Engineer: This site on L-rhamnose mutarotase combines an alanine-rich helix, methionine-bearing strands, charged side chains and a partly polar loop. How does a nanobody satisfy both the oily and the polar parts?

The target sequence is: MRSVLALDLKDDAELIAQYEAHHRRIWPEIARHLRQHGVTAMEIYRLGTRMMMIMETDDAVFDAAAMAAATADDPKVREWEELMWRFQAPTPWTPTGQKWIPMTRIFDLAGQAGEEDQED

The starting nanobody is: EVQLVESGGRLVRTGGSLRLSCAASGFTPSIDALGWFRQAPGKEREVVAAISIESGSTWHADFVKGRFTISRDNAKNTVYLQMNSLKPEDTAVYYCAAMSVDGDRGGKFYWGQGTQVTVSS

Analyst: We can compare each variant with the template, meaning the best design so far. All structures and binding changes here are computed, not measured. Mutations are always in the nanobody, and numbering runs sequentially along each chain rather than following an antibody scheme.

Engineer: I only have budget for variants predicted to improve binding. Does A33W+F109L qualify?

Analyst: It doesn't; predicted binding goes down. In CDR1, A33 grazes target A64, A65 and A68, while F109 in CDR3 rests on target T71 and A72. The variant has no reliable pose. Tryptophan may crowd that helix, but neither mutation is isolated.

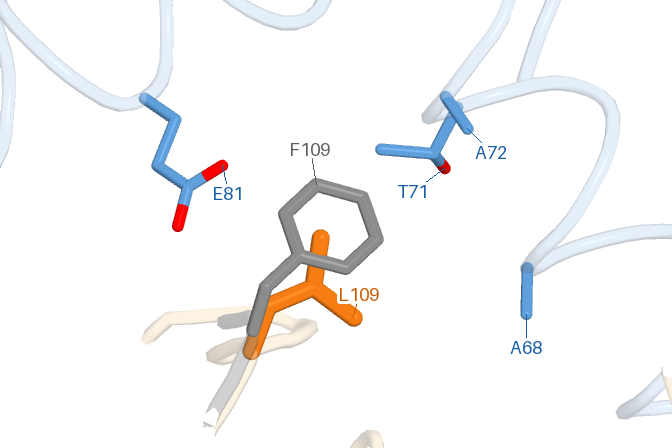
F109L is overlaid on the template's pose near target A68, T71 and A72, with the old side chain gray, the new one orange and target residues blue. Dashes in these pictures mark polar contacts in a single prediction; the text counts only contacts that most of the models share.

Engineer: What verdict would you give S57Y?

Analyst: Unfavourable; modelled binding goes down. S57 in CDR2 hydrogen-bonds to target D63, and with tyrosine the placement becomes uncertain. Its hydroxyl probably reaches too far to replace serine's.

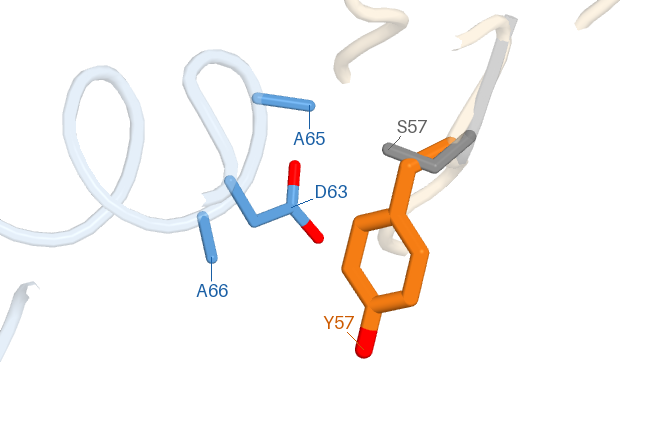
S57Y is overlaid on the template's pose beside target D63, A65 and A66.

Engineer: Judge G103T+G107Y: does predicted binding drop?

Analyst: Yes, sharply. In CDR3, G103 lightly contacts target L34, M42, M53 and M55, and G107 skims target T71 and E81. No dependable pose emerges. Adding side chains may crowd the site or restrict the loop's backbone.

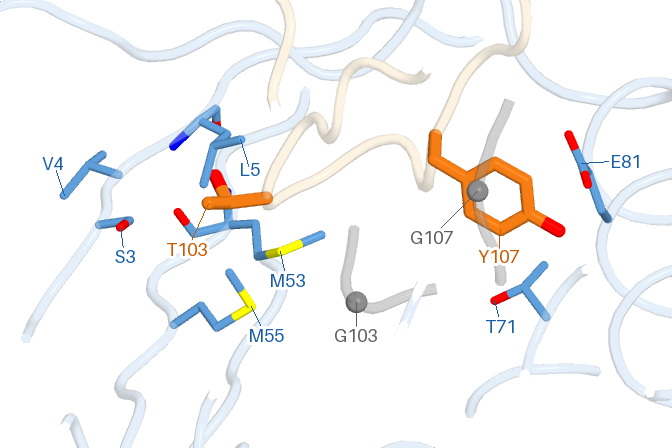
G103T+G107Y is overlaid on the template's pose near target L5, M53, M55, T71 and E81.

Engineer: Is the predicted effect of T28L on affinity positive, negative, or null?

Analyst: Positive, so this becomes the template. T28 in CDR1 lies against target P95 and Q98, hydrogen-bonding to the latter. Leucine only brushes Q98, while neighbouring nanobody P29 gains packing on target I101. The loop may settle differently, though the contacts don't clearly explain the gain.

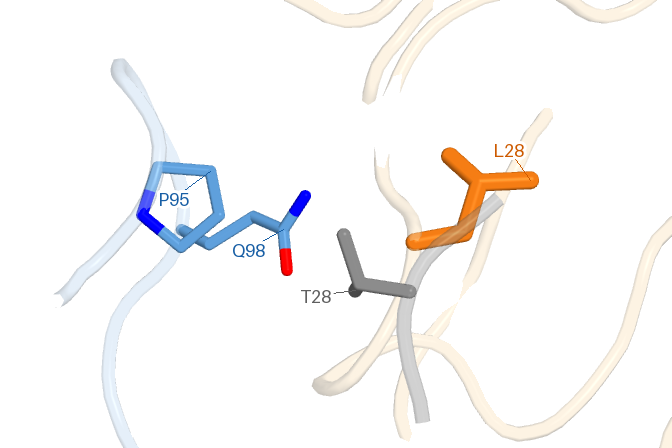
T28L is shown with target P95 and Q98.

Engineer: Does E54M earn a place in my budget?

Analyst: It doesn't; computed binding goes down. E54 in CDR2 packs against target M1, whereas methionine finds no lasting partner. Nanobody V101 also loses its packing on target A64. An oilier side chain doesn't guarantee contact with an oily neighbour.

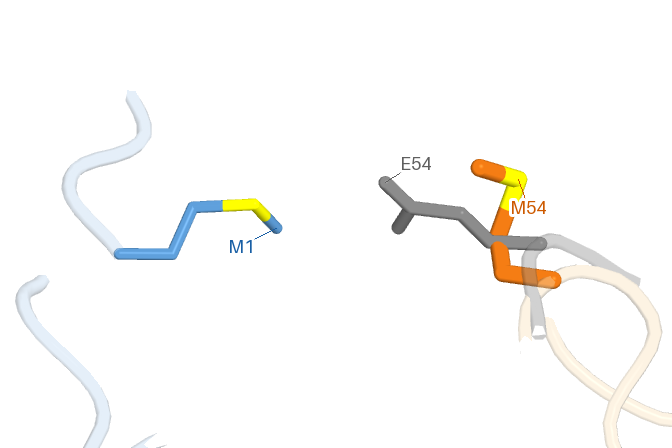
E54M is shown with target M1.

Engineer: What is your verdict on S30L+G107F?

Analyst: Very unfavourable; predicted binding falls steeply. S30 in CDR1 packs and hydrogen-bonds with target Q98, and G107 grazes target E81, W85 and K99. The variant can't be placed confidently, and either larger side chain might lack room.

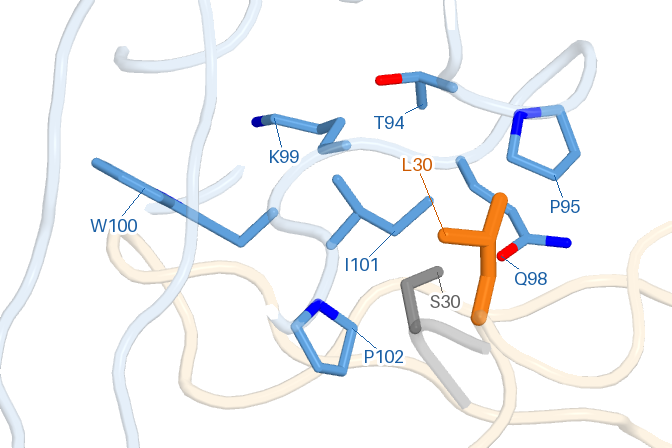
S30L is overlaid on the template's pose near target Q98, W100 and I101.

Engineer: Judge M99G: does modelled binding drop?

Analyst: Yes, by a lot. M99 in CDR3 rests on target A68, and with glycine no convincing pose remains. Methionine probably supplies nonpolar cover for the helix, and may also support its own loop.

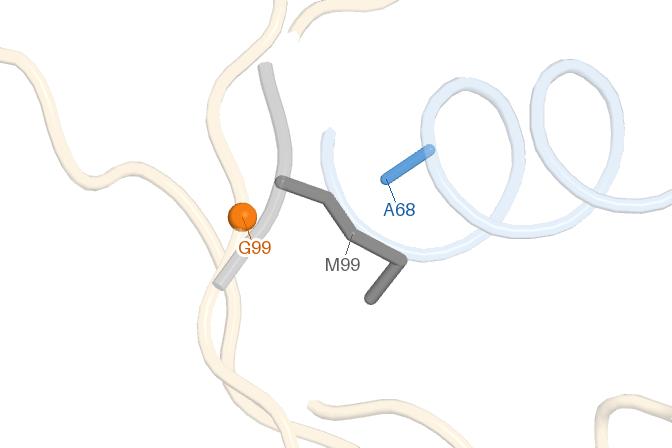
M99G is shown with target A68.

Engineer: Is the expected effect of S30L+A33F positive, negative, or null?

Analyst: Strongly negative. S30 hydrogen-bonds to target Q98, and A33 sits close to the target's helix alanines. The new contacts are uncertain. Crowding would fit the earlier enlargements at both positions, but those also came in pairs.

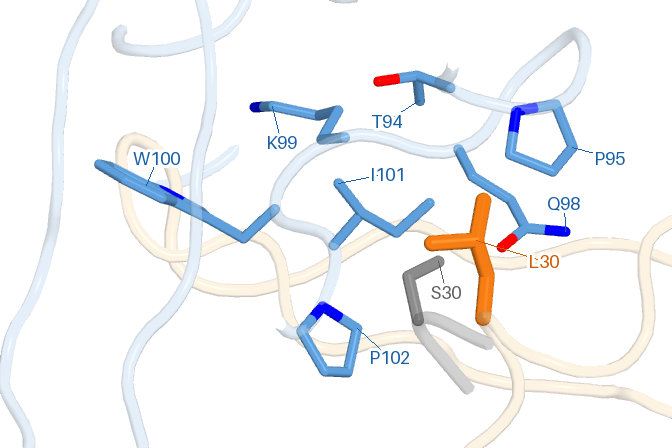
S30L is overlaid on the template's pose beside target P95, Q98 and P102.

Engineer: Does P29T+D104K qualify for the budget?

Analyst: It doesn't; predicted binding goes far down. P29 packs against target P95 and I101, while D104 in CDR3 hydrogen-bonds to target Y19, H23, Q88 and W100. The variant lacks a trustworthy pose. Reversing the charge could disrupt that network, and removing proline could loosen CDR1.

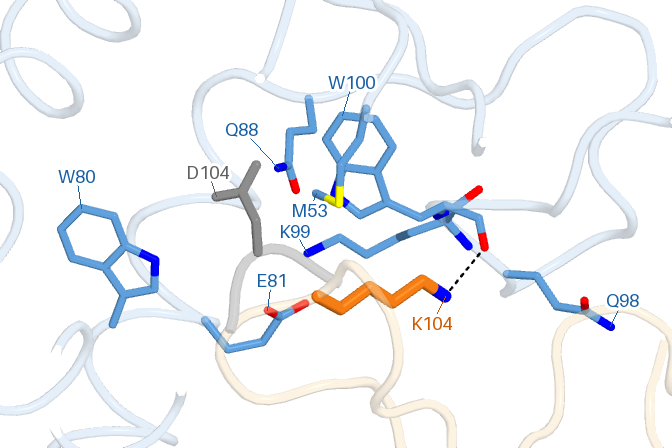
D104K is shown with target W80, Q88, K99 and W100.

Engineer: What verdict does G106K get?

Analyst: Unfavourable; computed binding drops greatly. G106 in CDR3 makes a backbone hydrogen bond with target K99, and lysine leaves the pose unresolved. Its bulk, or its positive charge near K99, may be responsible.

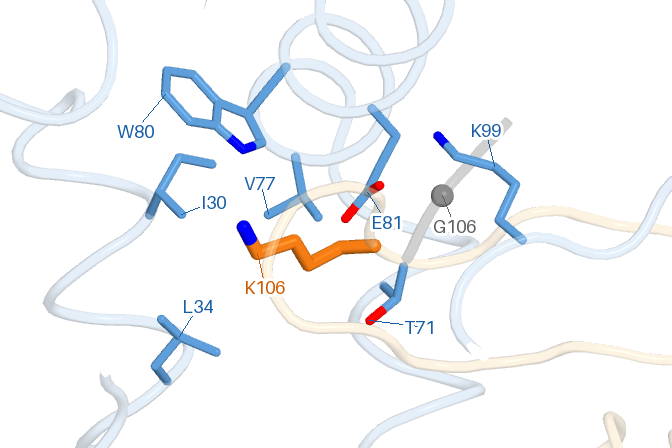
G106K is overlaid on the template's pose near target T71, W80, E81 and K99.

Engineer: Judge I51M+G103W: does predicted binding drop?

Analyst: Yes, heavily. I51 in CDR2 just reaches target A65, and G103 has a backbone hydrogen bond with target W80. The variant has no reliable placement. Tryptophan may not fit where glycine sits, although I51M could contribute.

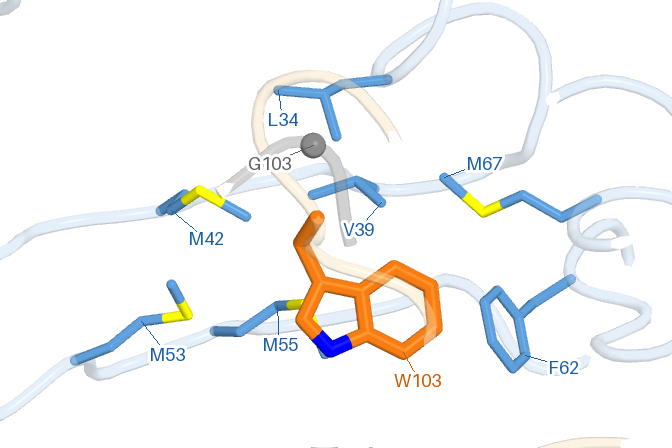
G103W is overlaid on the template's pose among target L34, M42, M53 and M55.

Engineer: Is the modelled effect of D102F+F109Y on affinity positive, negative, or null?

Analyst: Strongly positive, and both mutations enter the template. D102 in CDR3 only grazes target M42, M53, M55, E81 and W100. Phenylalanine packs against those methionines and the tryptophan, plausibly because a nonpolar ring suits them better than a carboxylate, which is costly to take out of water. Nanobody position 109 shifts from target T71 to T96.

Elsewhere, nanobody V101 gains a backbone hydrogen bond to target T71, and nanobody S30 and V47 gain packing. Nanobody D104 loses its bonds to target Y19 and H23, as does Y110 to target G97. Neither mutation can take sole credit.

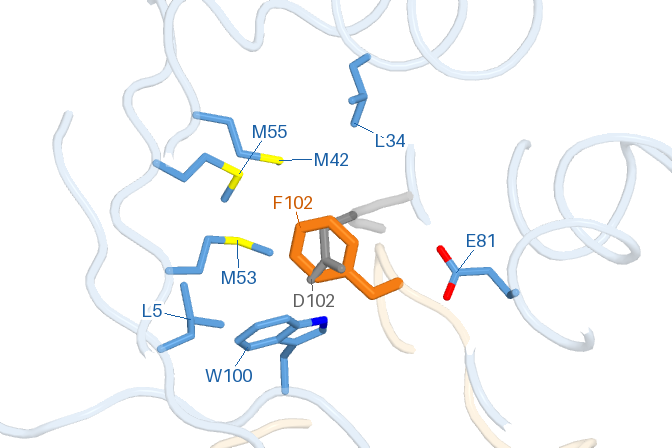
D102F is shown with target M42, M53, M55 and W100.

Engineer: Is S30G+K108A worth my budget?

Analyst: It qualifies; predicted binding goes up, making this the template. Glycine trades serine's packing and hydrogen bond for light contact with target Q98, W100, I101 and P102. Position 108 in CDR3 has no steady partner before or after. Nanobody F102, R105 and Y109 gain packing on target L5, E82 and Q98 respectively, while V101 loses target A68 and F102 loses target M42. Either mutation may help the loops resettle.

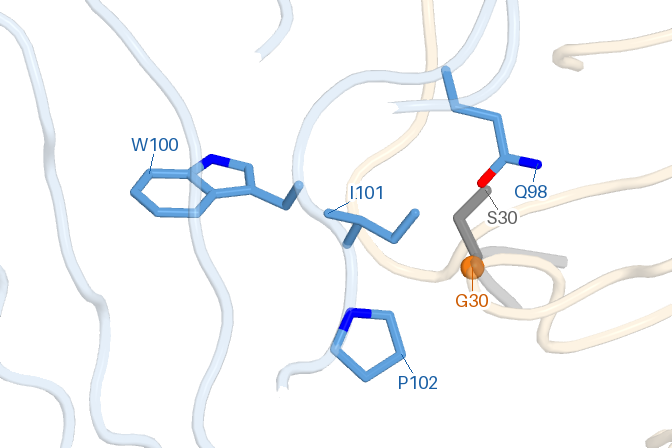
S30G is shown with target Q98, W100, I101 and P102.

Engineer: What verdict would you give S100I?

Analyst: Very unfavourable; expected binding plunges. S100 in CDR3 brushes target A68, and isoleucine adds only a glancing contact with target T71. Nanobody Y109 gains packing on target G97, but V101 loses target F62. The branched side chain may displace its neighbour.

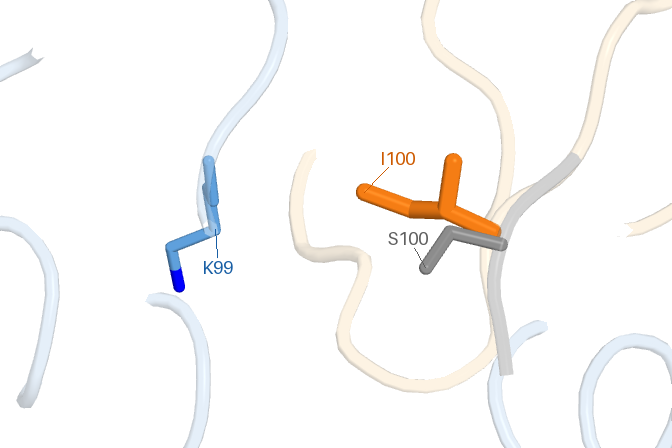
S100I is shown with target K99.

Engineer: Judge Y109V: does computed binding drop?

Analyst: No, it holds about steady, and the template keeps tyrosine. Both side chains lie against target Q98, suggesting that this contact doesn't need an aromatic ring.

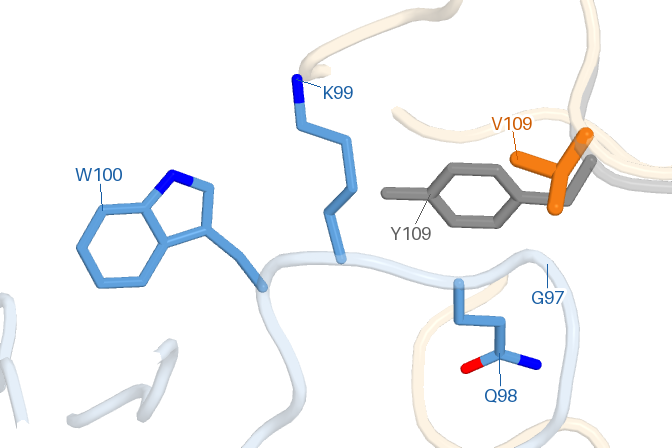
Y109V is shown with target G97, Q98, K99 and W100.

Engineer: Is the predicted effect of D32P+F102Y positive, negative, or null?

Analyst: Strongly negative. Position 32 in CDR1 skims target A64 either way. Tyrosine keeps phenylalanine's packing on target L5, M55 and W100 but loses M53. Despite some added packing elsewhere, nanobody V101 loses its backbone bond to target T71. A hydroxyl may be costly in that oily patch, or proline may distort CDR1.

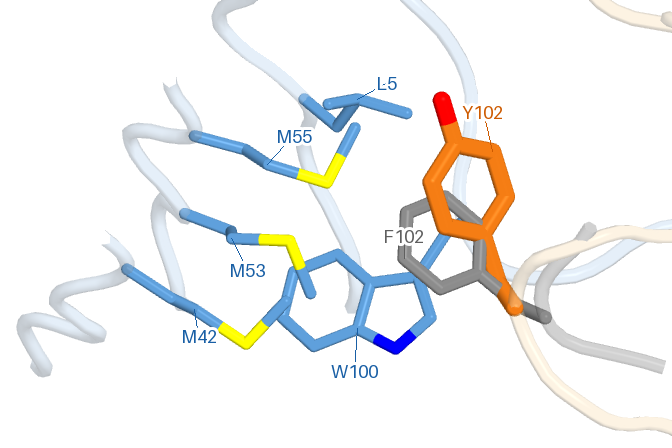
F102Y is shown with target L5, M53, M55 and W100.

Engineer: Does T58Y make the budget?

Analyst: It doesn't; modelled binding is essentially flat, so threonine stays. Either residue at this CDR2 position merely grazes target D63 and A65, so the ring appears to add little.

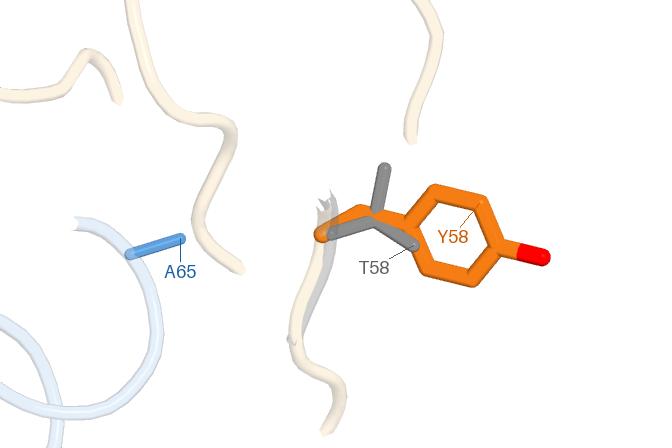
T58Y is shown with target A65.

Engineer: What is your verdict on D32G?

Analyst: Unfavourable; predicted binding goes down. Aspartate and glycine both make only faint contact with target A64, so the contacts don't explain it. Aspartate may help hold CDR1 in shape.

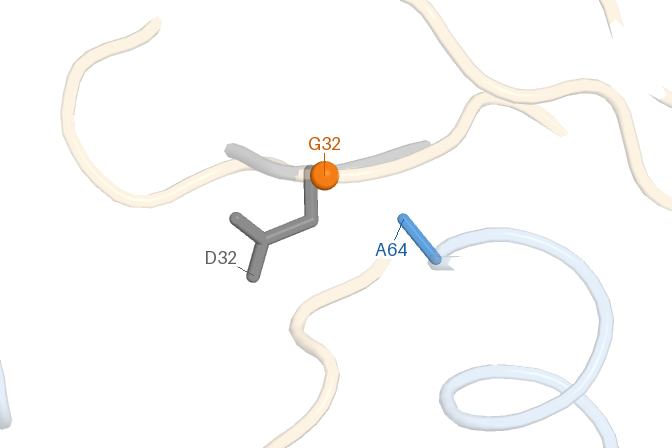
D32G is shown with target A64.

Engineer: Which design comes out best?

Analyst: The one carrying T28L+S30G+D102F+K108A+F109Y. It is predicted to bind far better than the start, with a confidently modelled interface.

Its sequence is: EVQLVESGGRLVRTGGSLRLSCAASGFLPGIDALGWFRQAPGKEREVVAAISIESGSTWHADFVKGRFTISRDNAKNTVYLQMNSLKPEDTAVYYCAAMSVFGDRGGAYYWGQGTQVTVSS

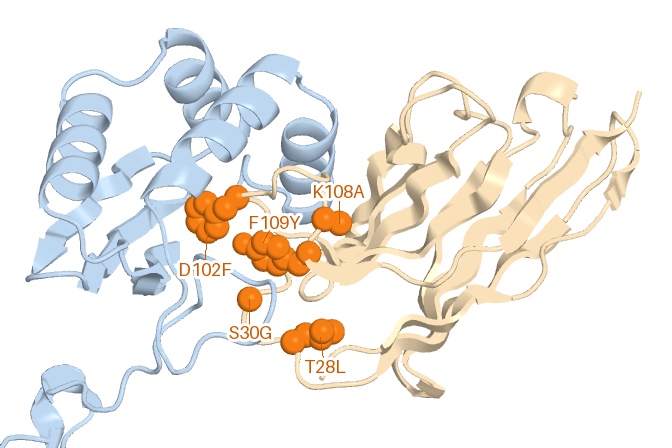
The final complex shows the target in pale blue and the nanobody in pale orange, with side chains that differ from the start as orange spheres.

Engineer: So what does this target want from a binder?

Analyst: The predictions favour nonpolar packing, supported by polar contacts. In CDR3, F102 lies against target L5, M53, M55 and W100, V101 against target F62, A64 and M67, and M99 against target A68. Nanobody A50 and W59, with framework F37 and V47, also cover the alanine-rich helix.

On the polar side, the short S57 hydrogen-bonds to target D63, D104 to target W85, and Y110 to target T96 and Q98, while R105 forms a salt bridge with target E82. Nanobody position 109 accepts tyrosine or valine against target Q98. In CDR1, P29 rests on target P95, leucine is favoured over threonine at 28, and glycine at 30 does well alongside K108A.

The predictions argue against stripping the side chain from nanobody M99 or D32, and against S57Y, E54M, S100I and G106K. With less certainty, because the mutations came in pairs, they also disfavour bulk at nanobody positions 30, 33, 103 and 107, a positive charge at 104, and a hydroxyl on the ring at 102.